Fitting an antibody to a hydrophobic pocket with a charged rim

The site on this bacterial ABM domain-containing protein posed a mixed chemical problem. A binder had to reach aromatic and aliphatic side chains while accommodating the acids, bases and exposed backbone around them.

The target sequence: MLAIILEFDVIPGKEDAFREAWKETTKYIHTNFGSLGSRLHRDENGRFIAYAQWPDHETYKKEHDWSEEGIKCRERMRATLKSEKVTVLHKLDVDIDLLE

The starting antibody Fv: VH: QVQLVQSGAEVKKPGASVKVSCKASGYTSTKQPVNWVRQAPGQGLEWMGDIYLDNGKTQYDKKFQGRVTMTRDTSISTAYMELSRLRSDDTAVYYCARYAGSPPWGPPKFVWGQGTTVTVSS VL: DIQMTQSPSFLSASVGDRVTITCRASQGISFWLAWYQQKPEKAPKRLIYAAHLLDSGVPSRFSGSGSGTEFTLTISSLQPEDFATYYCQQTLTTPWTFGQGTKLEIK

Modelled complex:
């Protein structure tokens, strides 16, 4: 199982729009591409950090087939970001898993 | 990487039809439409319509309804655009274009075919 | 249909100049705007989508701004390879419509 830690650099004042579009995009990815769930966080400085789980590296890095619905929610989310870049902070192979 | 490869240049007489193909290589995607856009010599870009490869659903710009037919063959990842009753002002480069697949957080890609020159002359 | 109007239609500038091209939509299109570069005998290449986001591999001297009905493409320091025709496109709804183009020539 693969865990991914991501940072999103959100335009000041667009945080609520980001949250809504992130939820829709993440649900789309879960339903259609086989991710195992995700969690969005705020750190002490207010940065947006997401945790995402995937079955394996192949499923994560695959060039998935996005529908128009998927493209629209992803573009709404990306429109709230300062740049195209979404930073992958860590790619982690789950070693010992004690989460329920 | 996805490439869109179009059929070769065509020379046609007025009143004929032309059928241009657009094959996706390197990756198969059916959920995004293939768009058709043309460009007459020295002019801008004109959207003609699109087709969804998964269900064959089409949309045509009003200017081309009744003359354009878009089809597909999903077994070879190929879309087709046929334009009938050709006129000299249909002389143009015809492009196909579409979104390519992407990783969940990778950059989105929008790709164009190399273009197909159609010349309509008497 | 949403009409897209670019200005100027023709622009002559020197290497190193800052160049601005503008695009106006006939109705509000929010952020659903793309910018394209096209060189002679080549297919269009997308530079910018969602009004401000640089496509992958596009040099940072290109930038986009605007929302609603008015949009700009800026090249901060013009390079010889930037000689091309530039198009804006609304991506809100079909039929997709393009500006008439801006031909950029190097002095």
């Amino acid at each position: 199982m693969l865990a991914i830690i991501l940072e999103f650099d959100v335009i000041p004042g667009k945080e609520d729009a980001f949250r809504e579009a992130w939820k829709e995009t993440t649900k789309y990815i879960h339903t259609n591409f086989g991710s195992l769930g995700s969690r969005l966080h705020r750190d002490e400085n207010g940065r947006f950090i997401a945790y995402a789980q995937w079955p394996d590296h192949e499923t994560y890095k695959k060039e998935h087939d996005w529908s128009e619905e998927g493209i629209k929610c992803r573009e709404r989310m990306r429109a709230t970001l300062k740049s195209e870049k979404v930073t992958v902070l860590h790619k982690l192979d789950v070693d010992i898993d004690l989460l329920e | 990487q996805v490439q869109l490869v179009q059929s070769g240049a065509e020379v046609k007489k007025p009143g004929a039809s032309v059928k241009v193909s657009c094959k996706a290589s390197g990756y198969t995607s059916t959920k995004q439409p293939v768009n058709w856009v043309r460009q007459a010599p020295g002019q801008g870009l004109e959207w003609m319509g699109d087709i969804y490869l998964d269900n064959g659903k089409t949309q045509y710009d009003k200017k081309f309804q009744g003359r354009v037919t878009m089809t597909r063959d999903t077994s070879i990842s190929t879309a087709y655009m046929e334009l009938s009753r050709l006129r000299s002002d249909d002389t143009a480069v015809y492009y196909c274009a579409r979104y390519a697949g992407s990783p969940p957080w990778g950059p989105p890609k929008f790709v164009w075919g190399q273009g197909t020159t159609v010349t309509v002359s008497s | 249909d949403i009409q897209m109007t670019q200005s100027p239609s023709f622009l002559s500038a020197s290497v190193g100049d800052r160049v601005t091209i503008t695009c106006r939509a006939s109705q509000g299109i929010s952020f659903w705007l793309a910018w394209y570069q096209q060189k002679p005998e080549k297919a269009p290449k997308r530079l910018i989508y969602a009004a401000h986001l640089l496509d992958s591999g596009v040099p940072s001297r290109f930038s986009g701004s605007g929302s609603g009905t008015e949009f700009t493409l800026t090249i901060s320091s013009l390079q010889p390879e930037d000689f091309a025709t530039y198009y804006c496109q609304q991506t809100l709804t079909t039929p997709w419509t393009f500006g008439q183009g801006t031909k950029l020539e190097i002095k």

Nothing was tested at the bench, and all structures and outcomes were a model's predictions. Numbering is sequential along each chain. Antibody residues are marked VH or VL, and unmarked residues belong to the target.

At the start, VH Pro104 and VH Trp105 in CDR-H3 lay among hydrophobic residues including Phe8, Ile29 and Trp54. CDR-H1 followed the target loop from His64 to Ser67, while VL covered the helix around Ala79. Each candidate was built on the best design so far, the incumbent, and compared with it.

The first candidate changed VH Ser29 to Arg and VH Pro33 to Ile, both in CDR-H1. The serine had hydrogen-bonded to Asp65, and the proline had grazed Glu68. The pair ranked far lower than the start. The model could not place the antibody reliably, leaving no contacts to show which mutation was responsible.

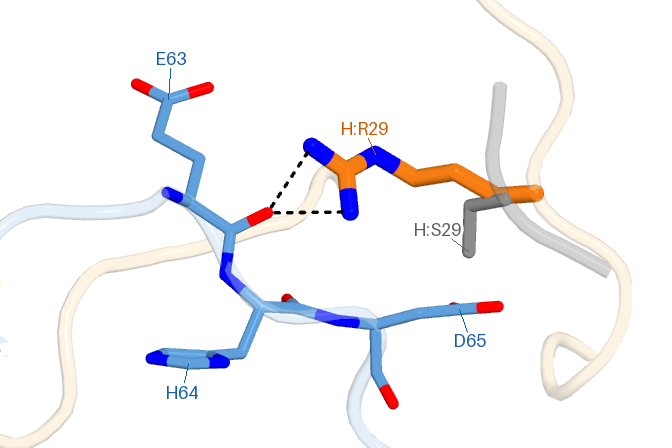
VH Ser29 to Arg, with the old side chain in gray, the new one in orange, and target Glu63, His64 and Asp65 in blue. Here and below, any dashes link polar atoms that lie close in one sampled model; the text goes by what most predictions agree on, which may be fewer bonds.

Next came VH Ser102 to Val in CDR-H3 and VL His52 to Val in CDR-L2. The serine had hydrogen-bonded to His64, Trp66 and Arg74, while the histidine touched Ile11 and Ala79 and bonded to the Leu81 backbone. This candidate underperformed in silico. VH Val102 rested against Trp66, Ile71 and Arg74, and VL Val52 hardly reached the target. Both positions lost their hydrogen bonds, a plausible cause.

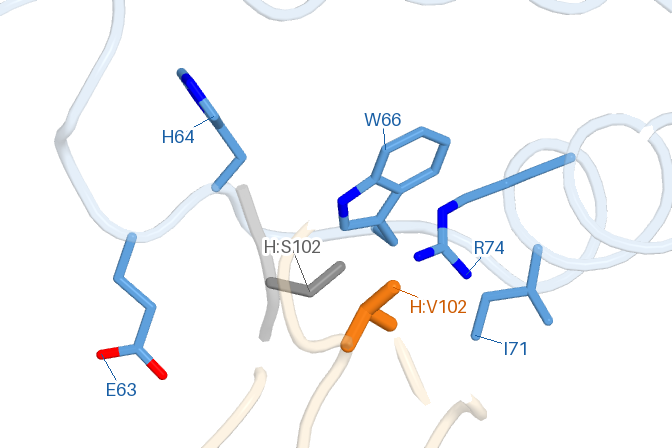
VH Ser102 to Val, with target His64, Trp66, Ile71 and Arg74.

VH Pro33 to Leu, beside Glu68, was paired with VL Tyr49 to Phe, at a framework position that had leaned on Glu84. Predicted affinity decreased. The leucine packed against Glu68 and the phenylalanine against Glu75, but hydrogen bonds from VH Tyr52 to Glu68 and VH Gln32 to Ser67 disappeared. The new packing may not have repaid those losses.

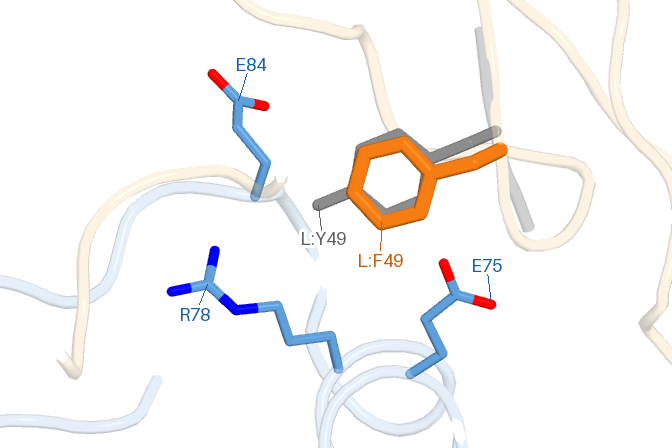
VL Tyr49 to Phe, with target Glu75, Arg78 and Glu84.

In CDR-L1, VL Phe31 to Tyr added a hydroxyl to a ring lying against Arg76 and Ala79. By the model, the result was less likely to bind. The tyrosine kept the same partners, so the contacts did not explain the drop.

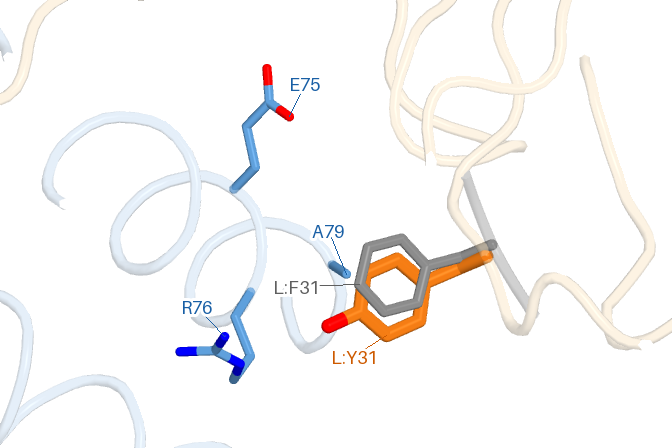
VL Phe31 to Tyr, with target Glu75, Arg76 and Ala79.

VL Leu53 to Ile reshaped a CDR-L2 side chain that touched Arg78 and Ser83. The ranking hardly moved, and the leucine stayed. Isoleucine held those contacts and added Glu84, but that acid also ended up near VL Asp55, where repulsion may have offset any benefit.

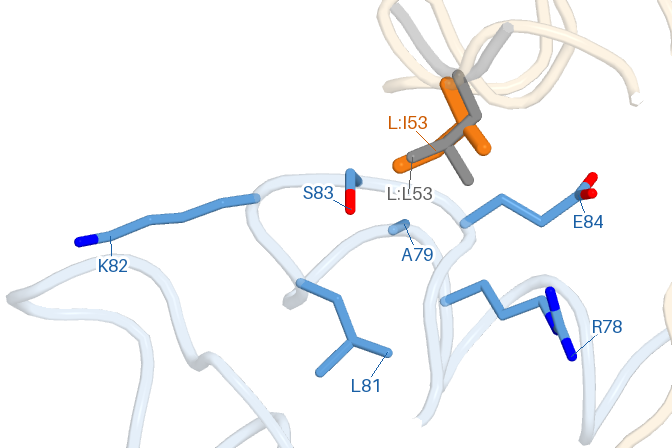
VL Leu53 to Ile, with target Arg78, Ser83 and Glu84.

VL Phe31 to Arg replaced the ring beside Arg76 and Ala79 with a positive charge. Predicted affinity decreased sharply, and no dependable complex emerged. Repulsion from Arg76 was one possibility. Taken with the tyrosine result, this suggested that the patch preferred a purely nonpolar ring.

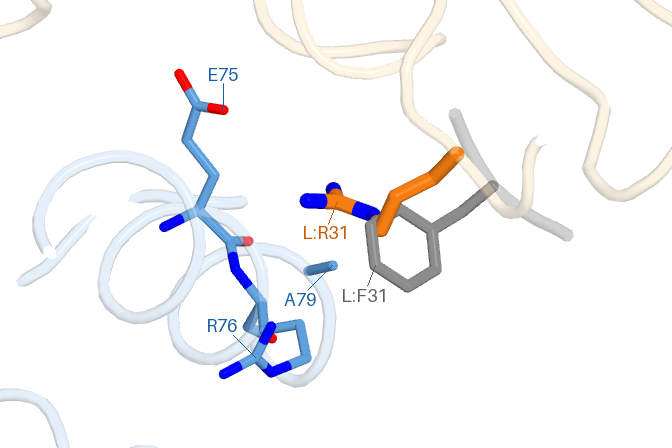
VL Phe31 to Arg, with target Glu75, Arg76 and Ala79.

Back in CDR-H3, VH Gly101 to Arg put a long side chain where glycine had only brushed Glu63 and His64. It outperformed the start in silico and became the incumbent. The arginine lay along Glu63, His64 and Asp65 and hydrogen-bonded to the Glu63 backbone. Covering this acidic stretch with a positive residue apparently outweighed the nearby like charge of Lys62.

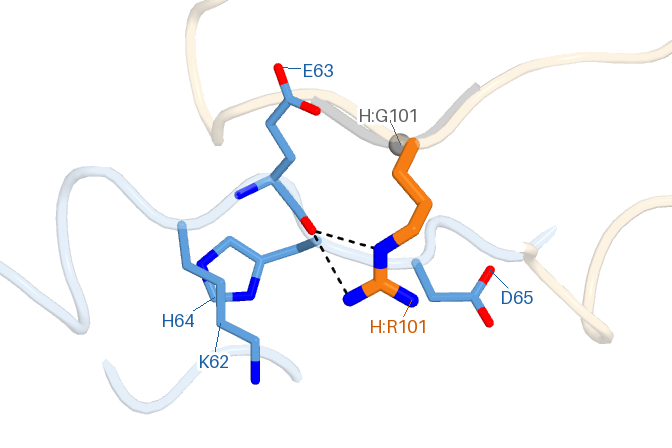
VH Gly101 to Arg, with target Lys62, Glu63, His64 and Asp65.

The following candidate combined VH Ser102 to Ala with VH Pro108 to Ile. The serine's hydroxyl had bonded to Trp66 and Arg74, and the proline had rested on Arg78. This design ranked higher, and both mutations were carried forward. Alanine gave up the hydroxyl but preserved the main-chain hydrogen bonds to His64 and Trp66, while isoleucine settled against Trp66, Ile71 and Arg74. The added nonpolar packing was a likely benefit, although neither mutation was tested alone.

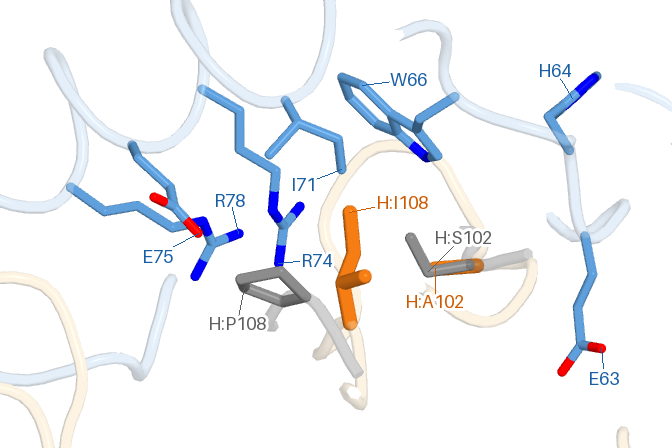
VH Ser102 to Ala and VH Pro108 to Ile, with target His64, Trp66, Ile71, Arg74 and Arg78.

VH Lys31 to Asn came with VL His52 to Asn. The lysine had contacted Asp65 and Ser67, and the histidine still touched Ala79 and bonded to the Leu81 backbone. The model judged this candidate much less likely to bind. VH Asn31 kept its neighbors and added a hydrogen bond, whereas VL Asn52 made no lasting contact and VL Tyr49 lost its bond to Glu84. That cast suspicion on the VL mutation without isolating it.

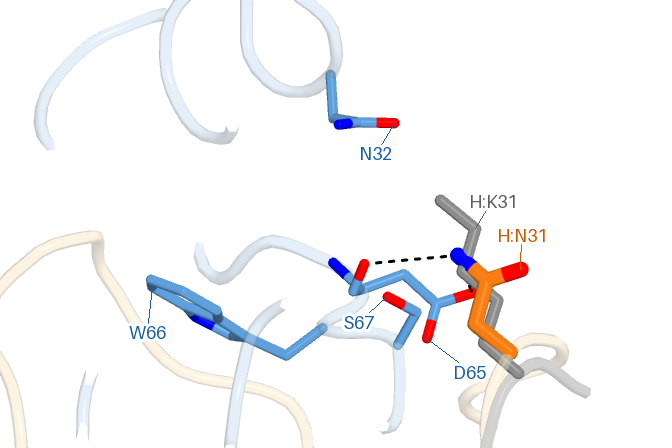
VH Lys31 to Asn, with target Asp65, Trp66 and Ser67.

VH Tyr99 to Phe altered a CDR-H3 residue that sat against Ile71 and hydrogen-bonded to Glu75. Predicted affinity was essentially unchanged, and the incumbent stood. The ring still met Ile71, while VL Arg46 formed a salt bridge with Glu75, perhaps making up for the missing hydroxyl.

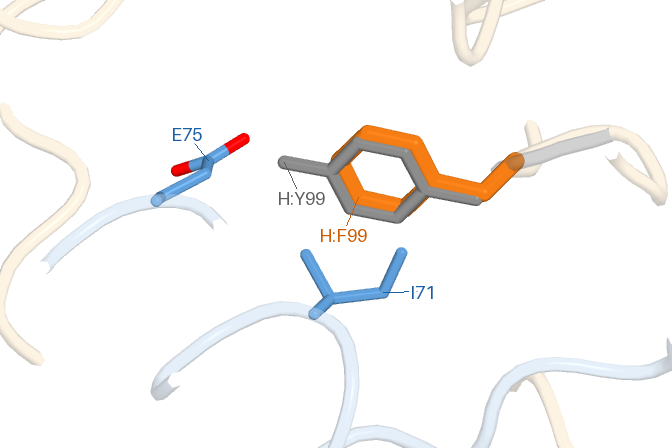
VH Tyr99 to Phe, with target Ile71 and Glu75.

In the same loop, VH Arg98 to Ser was combined with VH Gly106 to Arg. The original arginine had a salt bridge to Asp65, and the glycine's backbone bonded to Arg74. The candidate ranked about level and was not kept. VH Ser98 lost touch with the target, while VH Arg106 retained the backbone bond. Either the salt bridge mattered little or new packing elsewhere, such as VH Gln32 against Ile71, compensated.

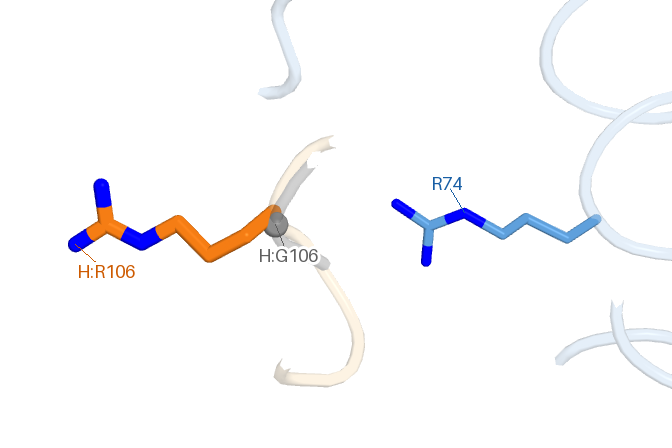
VH Gly106 to Arg, with target Arg74.

VH Ala102 to Val enlarged the residue whose main chain bonded to His64 and Trp66. It underperformed the incumbent in silico. The His64 bond survived, but the Trp66 bond vanished, as did the one from VH Pro104 to Arg74. A branched side chain probably disturbed the loop's close fit, consistent with the earlier candidate carrying valine here.

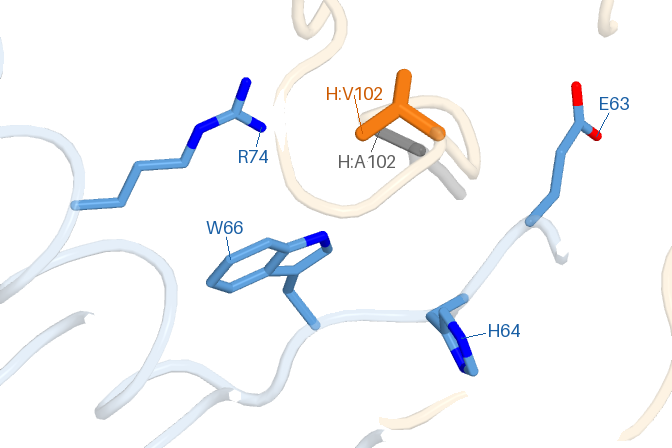
VH Ala102 to Val, with target His64, Trp66 and Arg74.

Another pairing took VH Arg101 to Gly and VH Pro104 to Val. The arginine had covered Glu63 through Asp65, and the proline had nestled among Ile29, Phe33, Trp54 and His64. By the model, binding was about as likely as before, so neither mutation was adopted. Glycine made only glancing contact, and valine held on to Ile29 and Trp54. Since the arginine had helped earlier, the tie might have concealed opposing effects.

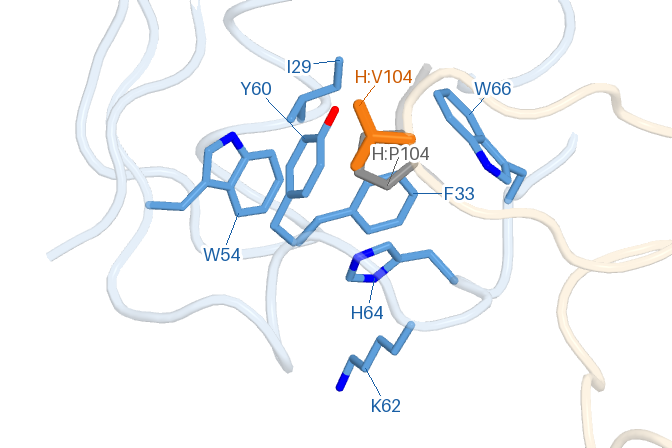
VH Pro104 to Val, with target Ile29, Phe33, Trp54 and His64.

VL Asp55 to Asn neutralized a CDR-L2 acid close to Glu84. The two designs performed alike in silico, and the aspartate remained. Asparagine only skimmed Glu84, suggesting that the original repulsion had cost little.

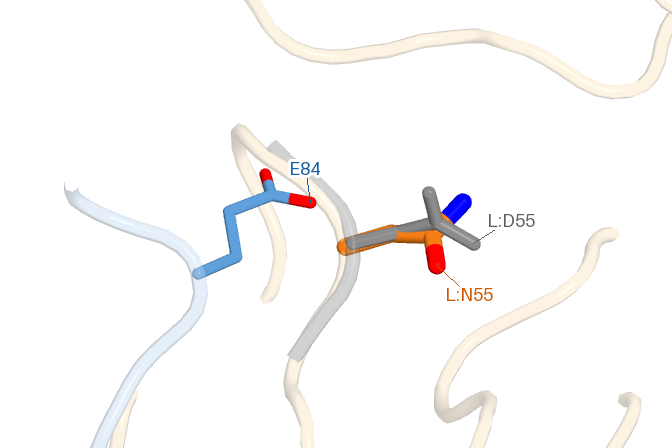
VL Asp55 to Asn, with target Glu84.

VH Pro104 to Val was then made alone, replacing the ring that met Ile29, Phe33, Trp54 and His64. Predicted affinity increased, making this the incumbent. Valine kept Ile29, Trp54 and the backbone bond to Arg74, while neighboring VH Trp105 exchanged contact with Thr25 for Tyr60. Removing proline's constraint may have let the loop tip sit better in the pocket. This candidate differed from the earlier tied pair only in retaining VH Arg101, again supporting that residue's value.

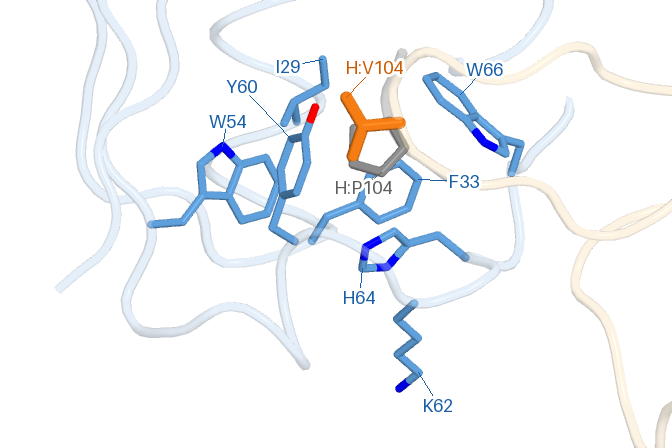
VH Pro104 to Val, with target Ile29, Trp54 and Tyr60.

That design was the best overall and ranked far higher than the start, with a confidently modelled interface. It carried VH Gly101 to Arg, VH Ser102 to Ala, VH Pro104 to Val and VH Pro108 to Ile.

Its sequence: VH: QVQLVQSGAEVKKPGASVKVSCKASGYTSTKQPVNWVRQAPGQGLEWMGDIYLDNGKTQYDKKFQGRVTMTRDTSISTAYMELSRLRSDDTAVYYCARYARAPVWGPIKFVWGQGTTVTVSS VL: DIQMTQSPSFLSASVGDRVTITCRASQGISFWLAWYQQKPEKAPKRLIYAAHLLDSGVPSRFSGSGSGTEFTLTISSLQPEDFATYYCQQTLTTPWTFGQGTKLEIK

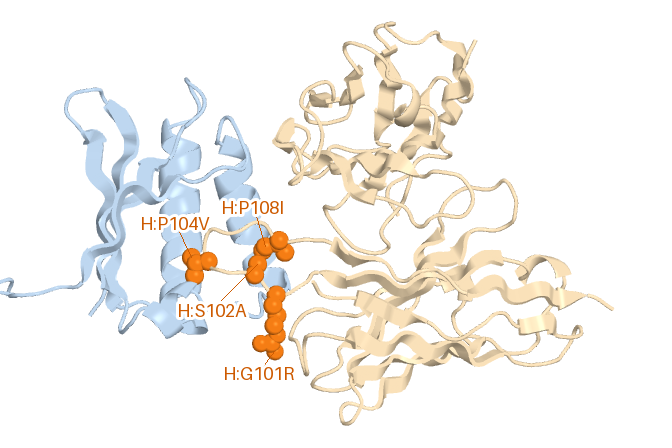
The whole final complex, with the target in pale blue, the antibody in pale orange and the side chains that differ from the start as orange spheres.

Against this target, the predictions favored a hydrophobic CDR-H3 tip held by backbone hydrogen bonds. VH Val104 and VH Trp105 occupied the pocket, with aliphatic VH Ile108 against Trp66 and Ile71. VH 101 suited a long, positive side chain, which in the final model formed a salt bridge with Asp65. VH 102 suited a small residue that left its main chain bonded to His64 and Trp66.

Around the rim, the predictions favored keeping the nonpolar ring of VL Phe31 and, on the weaker evidence of paired mutations, VL His52 and the hydrogen bonds around CDR-H1. They disfavored valine at VH 102 and a hydroxyl or positive charge at VL 31, and were largely indifferent to the conservative swaps at VH 99, VL 53 and VL 55.